The target is the acyl carrier protein AcpXL from Pseudomonadota.

Target sequence: MTEEDIRAVFINELVKIAPDLDAQDIGEDERLQDDLGLDSMDILNLVAALHKAFGVSIPEPDYPKIATTRLAVSYLQEMQA

Starting antibody Fv, with heavy and light chains each numbered sequentially: VH: QVQLQESGPGLVAPSQSLSITCTVSGFSRTVSGVNWVRQPPGKGLEWLGMIWARDKTRYNSALKSRLSISKDNSKSQVFLKMNSLHTDDTARYYCARTYNRLLAYWGQGTTLTVSS VL: DIVLTQSPASLSASVGETVTITCRASGNIDSYLAWYQQKQGKSPQLLVYSASSLADGVPSRFSGSGSGTQYSLKINSLQPEDFGSYYCQHYYSRPYTFGGGTKLEIK

Modelled complex:
């Protein structure tokens, strides 16, 4: 998958978890919890959704590595390689 | 394009409360990432607070006890309320929308004068 | 809270000069620093973000630099339209804060 494809799928899964977000307004460096308002349960649901979508298991110590869209796309791209 | 317009009472007496409305257009069905900034005459910019998705709010620590920010997504409006007004609260009040944590879109501002 | 100390508070310069405005943070802000221009009677406009990245449509005569606690905005070959006030602002942590501003007057 290209970086753009990964980003599109990630944003789609993110707005499914938090449907009050607007996909067009999610910036690369906005933090999922501090800026977008996801709580710990939302992060767990997102991690599960990303596992289904990308086949990537994200252990809890790696959650800081997906804290923004930019970080998450980079993480998923590396782990699919 | 995203546009913001502030509206407020113009003149308010000391000890009264202020309510200023920010109307956001060119935005989708949800209003998020709206900040309030004020500027007293001839002085600098002061960040007052913000509201994000899921009604998350943050306030200027010095003013926190007097401030409240809320929104109405159906009207694309964000509200700044400030209690116990002083003459020092005389300023131009701006709303500004965040993009990628930056204050990228600004309204024209509305002037509040606090005078007896 | 992180305090931004901006200097100078005011500055007069001629068209064609190069000027530098500085912004010092009371703690590390990791280049989460923006610069805004405000022309008289107008709303602030974003010039620089991430310490050194120019916002869309900003002329290349503007440049930002710095890291940690020390930042600067440089305007090369000053033009008449550059007259106004300039503010630094950090977005490293909440609350966000602005510097005190620099009023740039053209001689």
């Amino acid at each position: 998958m290209t970086e753009e494809d990964i980003r599109a799928v990630f944003i789609n899964e993110l707005v499914k978890i938090a449907p009050d977000l607007d996909a067009q307004d999610i910036g690369e460096d906005e933090r999922l919890q501090d800026d977008l308002g996801l709580d710990s349960m939302d992060i767990l649901n997102l991690v599960a959704a990303l596992h289904k979508a990308f086949g990537v298991s994200i252990p809890e110590p790696d959650y800081p590595k997906i804290a923004t869209t930019r970080l998450a796309v980079s993480y998923l791209q590396e782990m699919q390689a | 394009q995203v546009q913001l317009q502030e509206s407020g009472p113009g003149l308010v007496a000391p000890s009264q409360s202020l309510s200023i409305t920010c109307t956001v257009s060119g935005f989708s069905r949800t209003v998020s990432g709206v900040n309030w900034v004020r500027q007293p005459p001839g002085k600098g910019l002061e960040w007052l607070g913000m509201i994000w998705a899921r009604d998350k709010t943050r306030y200027n620590s010095a003013l926190k006890s007097r401030l409240s920010i809320s929104k109405d997504n159906s009207k694309s409006q964000v509200f700044l309320k400030m209690n116990s007004l002083h003459t020092d609260d005389t300023a131009r009040y701006y709303c500004a929308r965040t993009y990628n944590r930056l204050l990228a879109y600004w309204g024209q501002g509305t002037t509040l004068t606090v005078s007896s | 809270d992180i305090v931004l100390t901006q200097s100078p508070a005011s500055l007069s310069a001629s068209v064609g000069e190069t000027v530098t405005i500085t912004c010092r943070a009371s703690g590390n802000i990791d280049s989460y620093l923006a610069w805004y221009q405000q022309k008289q009677g107008k709303s602030p406009q974003l010039l620089v973000y991430s310490a050194s990245s120019l916002a869309d449509g900003v002329p290349s005569r503007f440049s930002g630099s710095g890291s940690g606690t020390q930042y600067s905005l440089k305007i090369n070959s000053l033009q008449p339209e550059d007259f106004g006030s300039y503010y630094c602002q950090h977005y490293y942590s909440r609350p966000y804060t602005f510097g005190g501003g620099t009023k740039l007057e053209i001689k």

Every structure and effect described here comes from computational prediction, with nothing measured.

Q: In the first step, does heavy W52I affect how the antibody binds the target?

A: It seems to: predicted binding improves greatly. The starting design has no reliable placement on the target, while the variant settles with I52, in CDR-H2, against target G37. Glycine leaves the backbone exposed, and a compact hydrophobic side chain may fit there better than a bulky tryptophan. This becomes the working design.

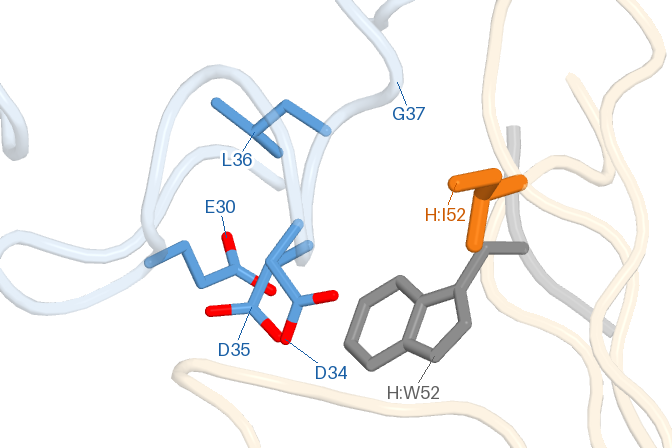
Heavy W52I near target D34, D35 and G37, with the old side chain gray, the new one orange and target residues blue. Each close-up shows one of several predicted models, with close polar atoms joined by dashes; some don't hold up in repeat predictions, and the text doesn't count them.

Q: With heavy R54K, is binding tightened or loosened?

A: Loosened, by the look of the prediction. In CDR-H2, R54 rests against target A18, makes a backbone hydrogen bond to D20 and forms a salt bridge with D42. Lysine keeps the last two and adds a bridge to D39, but leaves A18. Heavy R29 also loses its hydrogen bonds to the backbone of target P19 and L21, which may outweigh the new charge pair. R54 stays.

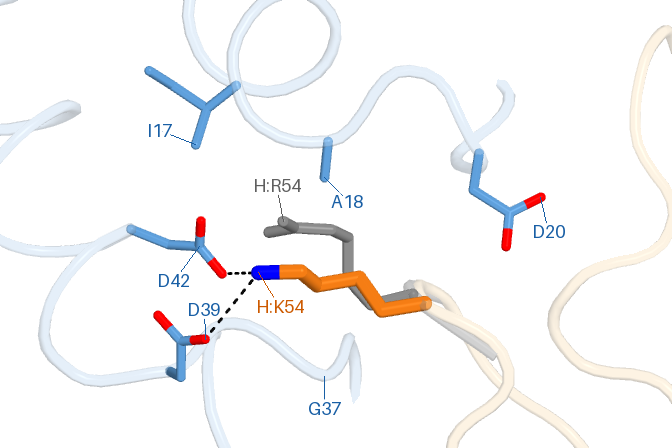
Heavy R54K beside target A18, D20, D39 and D42.

Q: True or false: with heavy R101Y and light S93D, the antibody binds less well than the working design?

A: True, and the predicted loss is large. The variant has no dependable pose. Heavy R101, in CDR-H3, had a salt bridge with target D35 and a hydrogen bond to the D29 backbone, whereas light S93 only grazed target R31. Removing a positive charge and adding a negative one plausibly suits this acidic surface poorly, though the effects cannot be separated. Both are dropped.

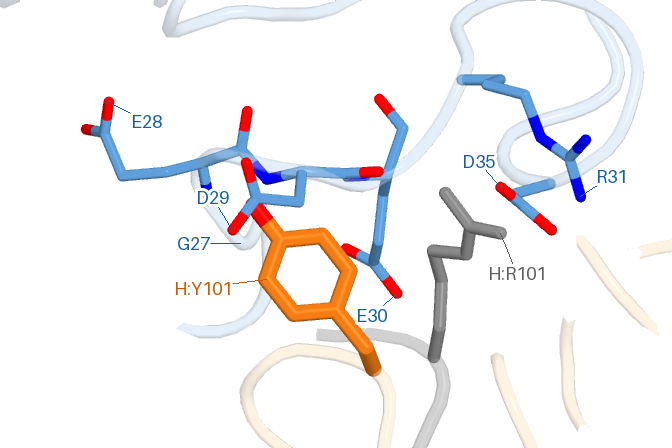
Heavy R101Y laid onto the earlier pose, near target D29, E30, R31 and D35.

Q: Do heavy R54D and Y99D together change binding?

A: They appear to: modelled binding weakens sharply, and the placement becomes uncertain. Aspartate at 54 puts a negative charge where arginine paired with target D42. Y99, in CDR-H3, only brushed target Q24, D25 and E30, but that neighborhood is acidic too. Repulsion at either site could be responsible, and neither substitution is kept.

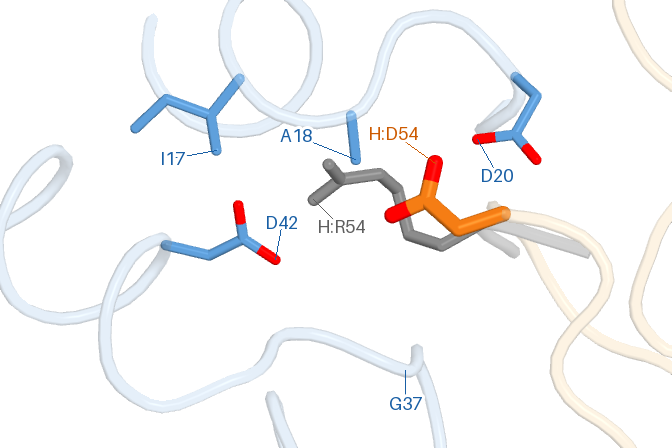
Heavy R54D overlaid on the earlier pose, with target A18, D20 and D42.

Q: Does heavy G33K tighten or loosen the hold on the target?

A: It is predicted to tighten it. G33, in CDR-H1, had no consistent contact. Lysine forms salt bridges with target D25 and E30 and hydrogen-bonds to the D25 backbone, apparently supplying a positive charge these acids can share. Nearby contacts shift: heavy R54 gains a bridge to target D20, while heavy S28 loses its hydrogen bond to target D25. K33 joins the working design.

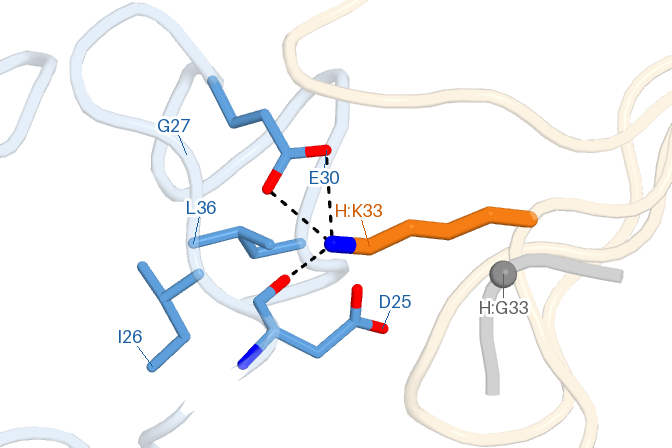
Heavy G33K with target D25, E30 and L36.

Q: True or false: heavy I52S leaves the antibody binding less well?

A: True: computed binding falls a long way, with no trustworthy pose. By now I52 makes only glancing contact with target D34, D35 and G37, so the contacts hardly explain such a loss. Since tryptophan also fares poorly, this spot may need a medium-sized hydrophobic side chain. I52 remains.

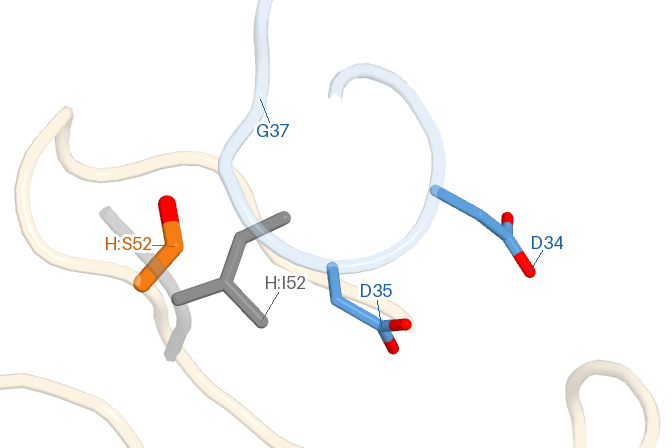
Heavy I52S placed on the earlier pose, beside target D34, D35 and G37.

Q: Does light Y92E make a difference to binding?

A: It doesn't appear to in the prediction. This CDR-L3 residue hydrogen-bonds to target R31 through its backbone, which glutamate does just as tyrosine did. The new negative charge forms no salt bridge with R31, so the side chain seems to matter little. The working design keeps Y92.

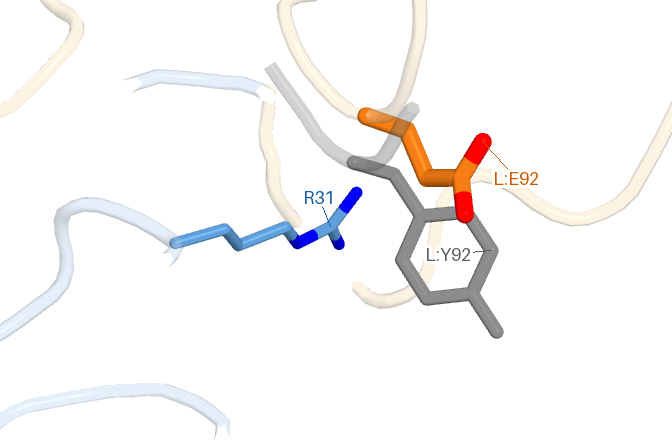
Light Y92E next to target R31.

Q: With heavy N100D and light R94Y, is binding tighter or looser?

A: Tighter, according to the model. In CDR-H3, D100 keeps asparagine's hydrogen bonds to the backbone of target E28, D29 and E30. Aspartate is a good acceptor for backbone NH groups, which may offset its closeness to the negative D29 side chain.

In CDR-L3, light Y94 trades arginine's salt bridge with target D35 for a hydrogen bond and lies against D34. Heavy R101 now bridges to D35, and heavy R58 takes over the hydrogen bond to the D34 backbone. Both substitutions are carried forward, and neither can be credited alone.

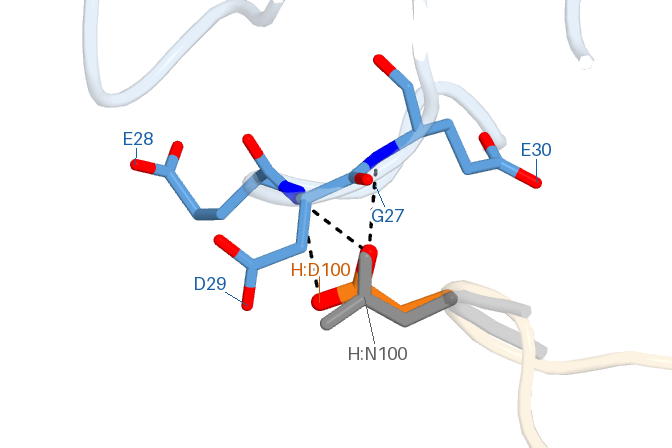
Heavy N100D against target G27, E28, D29 and E30.

Q: True or false: heavy K33L, R97L and R101G, with light Y92F, bind less well than the working design?

A: True, by a wide predicted margin. L33 touches target E30 and D35 but cannot replace lysine's salt bridges to D25 and E30. L97 gives up a bridge to D25, and G101 loses arginine's contacts, including the bridge to D35. Light F92 keeps its backbone bond to target R31. Heavy R29 picks up a bridge to E30, but stripping so much positive charge probably costs more. All four are discarded.

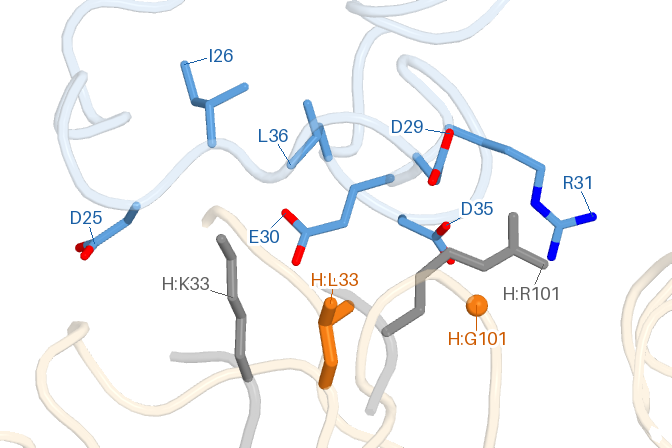
Heavy K33L and R101G near target D25, D29, E30 and D35.

Q: Does heavy R54K affect binding now that heavy K33, heavy D100 and light Y94 are present?

A: It seems to: predicted binding drops steeply, and no convincing pose emerges. Here R54 bridges target D20 and D42 and lies against A18 and G37. Lysine preserves the charge, so arginine's reach and broad tip may matter with the loops as they stand. R54 is retained.

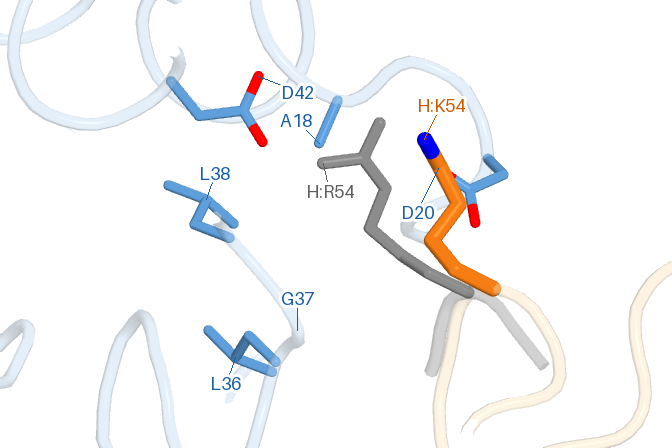
Heavy R54K superimposed on the earlier pose, with target A18, D20, G37 and D42.

Q: Is binding strengthened or weakened by heavy D100S?

A: Much weakened, the prediction suggests, and the antibody's position is no longer clear. Serine removes the like-charge encounter with target D29, but it is probably too short to reproduce aspartate's hydrogen bonds along the backbone from E28 to E30. D100 stays.

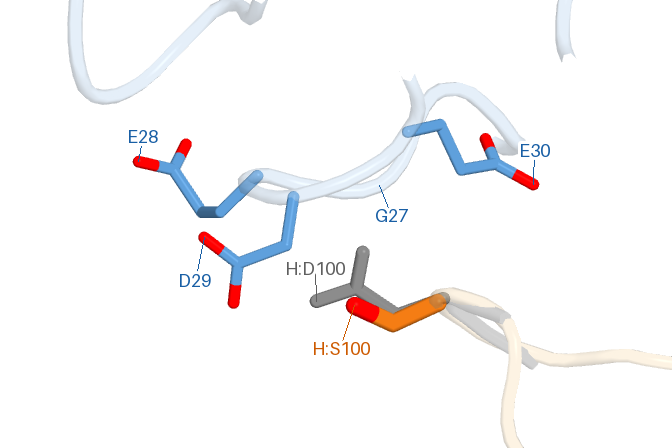
Heavy D100S set on the earlier pose, beside target G27, E28, D29 and E30.

Q: True or false: with heavy D100Y, the antibody no longer binds as well?

A: True; it is expected to bind far less well. Tyrosine finds contact with target D25, I26 and G27, but the hydrogen bonds to the E28 to E30 backbone disappear, and heavy K33 loses close packing with target E30. Extra bulk seems a poor exchange for well-placed polar atoms, and the working design is unchanged.

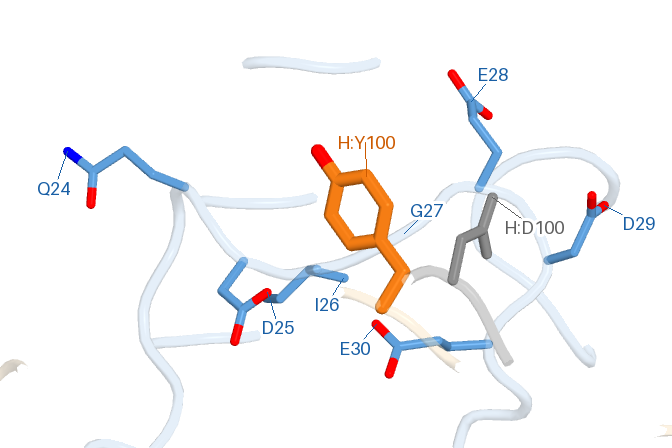
Heavy D100Y alongside the target stretch from Q24 to E30.

Q: Do heavy S28Y, T98L and D100L, with light S93R, alter binding?

A: They seem to: modelled binding weakens. In CDR-H1, Y28 swaps a hydrogen bond to target D22 for contact with Q24 and D25. L98 finds no steady partner, and light R93 only skims target R31, as serine did. L100 cannot hydrogen-bond through its side chain and just grazes target G27. That loss fits the serine and tyrosine results, although this step does not isolate it. None is adopted.

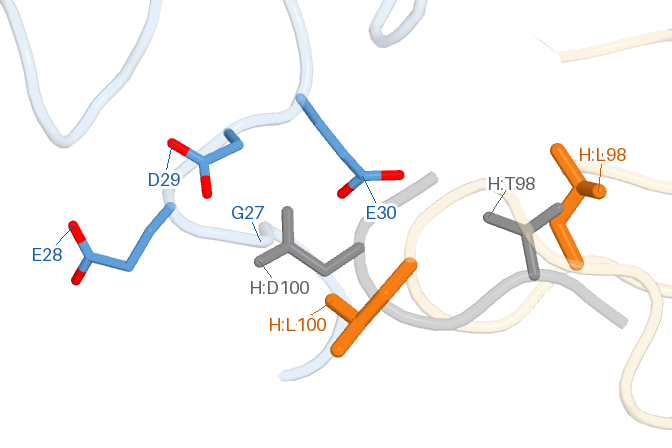
Heavy D100L and T98L near target G27, E28, D29 and E30.

Q: With light Y96D, is binding tightened or loosened?

A: Seemingly neither, as computed. Y96, in CDR-L3, has only marginal contact with target R31 and D35, and aspartate has no steady contact at all. An added acid appears tolerable when it stays clear of the target. The working design keeps Y96.

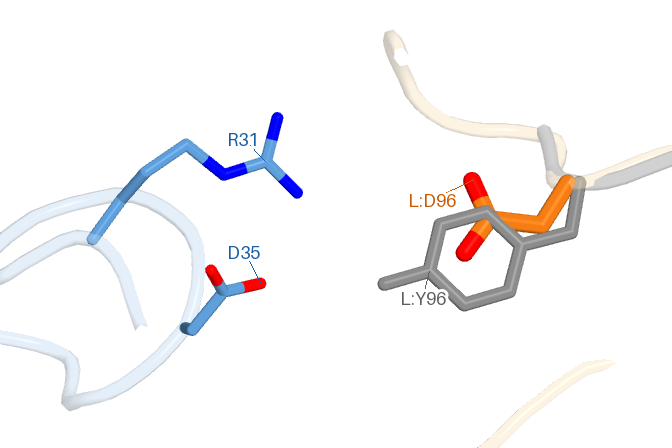
Light Y96D with target R31 and D35.

Q: True or false: heavy S32P, R54K, T98G and Y99P together bind less well than the working design?

A: False; predicted binding improves. P32, in CDR-H1, rests against target D25, where serine had no steady contact. K54 bridges target D39 and D42 and keeps the backbone bond to D20, while losing arginine's salt bridge there. Heavy R29 regains a hydrogen bond to the target L21 backbone.

G98 and P99 make no steady contact, though glycine and proline could reshape CDR-H3. R54K alone was unfavorable both times, so the other substitutions may accommodate it or outweigh its cost. All four enter the working design.

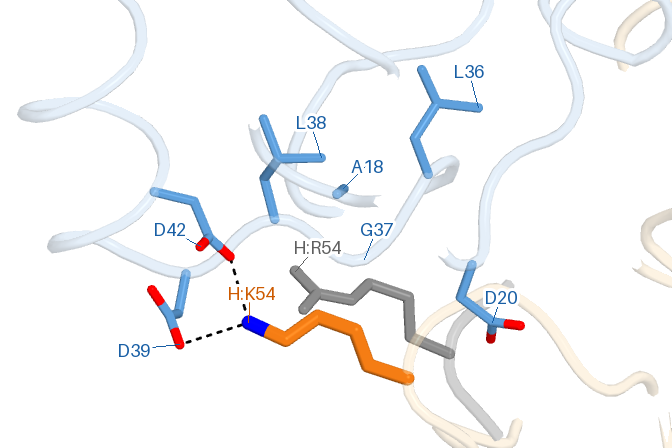
Heavy R54K among target D20, G37, D39 and D42.

Q: Do heavy S28A and light Y92V have an effect on binding?

A: They don't appear to in the model. Heavy S28 is by now only lightly touching target D22, so alanine gives up little. Light V92 makes a backbone hydrogen bond to target R31, which needs no particular side chain. Neither is taken forward.

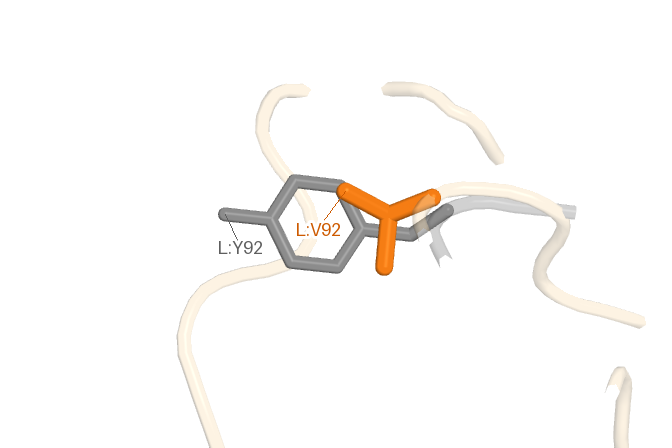
Light Y92V, with no target residue close enough to be drawn.

Q: With heavy T30V and light Y94F, is the hold tighter or looser?

A: Neither, by the look of the prediction. Each substitution removes a hydroxyl. Heavy V30, in CDR-H1, loses a hydrogen bond to the target D20 backbone but lies against D20, L21 and D22. Light F94 loses its hydrogen bond to target D35, while heavy I52 gains contact with D35 and G37. The added packing may balance the lost bonds. The working design stands.

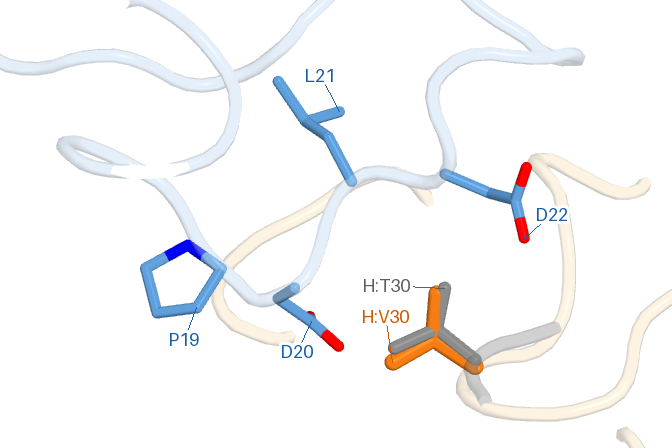
Heavy T30V beside target P19, D20, L21 and D22.

The best design overall is the one from step 15, predicted to bind far better than the start and with a confidently modelled interface. It carries heavy S32P, G33K, W52I, R54K, T98G, Y99P and N100D, plus light R94Y.

Final sequence: VH: QVQLQESGPGLVAPSQSLSITCTVSGFSRTVPKVNWVRQPPGKGLEWLGMIIAKDKTRYNSALKSRLSISKDNSKSQVFLKMNSLHTDDTARYYCARGPDRLLAYWGQGTTLTVSS VL: DIVLTQSPASLSASVGETVTITCRASGNIDSYLAWYQQKQGKSPQLLVYSASSLADGVPSRFSGSGSGTQYSLKINSLQPEDFGSYYCQHYYSYPYTFGGGTKLEIK

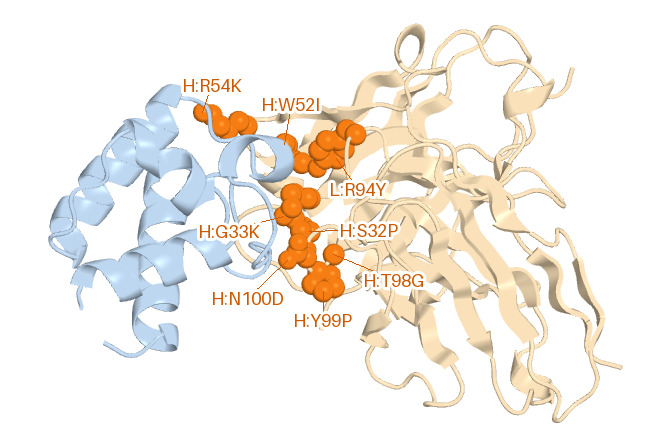
The final complex, with the target pale blue, the antibody pale orange and side chains that differ from the start as orange spheres.

The predictions favor a binder that meets this target's acidic loops with well-placed positive charges, mainly from the heavy chain. Heavy K33 pairs with target D25 and E30, heavy R97 with D25, heavy R101 with D35, and heavy framework K71 with D20. Heavy 54 suits a basic residue facing target D42, with arginine preferred in the direct comparisons and lysine succeeding only alongside other substitutions.

Exposed target backbone matters too. Heavy 100 favors aspartate or asparagine, which can hydrogen-bond along target E28 to E30, and heavy R29, T30, K56 and R58 bond to backbone elsewhere. Heavy 52 does best with isoleucine near target G37. Light Y94 hydrogen-bonds to target D35, though that bond may be replaceable, and light 92 and 96 tolerate the changes tried.

The predictions argue against stripping the basic residues, placing acids directly opposite the target's carboxylates without compensating hydrogen bonds, putting tryptophan or serine at heavy 52, or putting serine, tyrosine or probably leucine at heavy 100.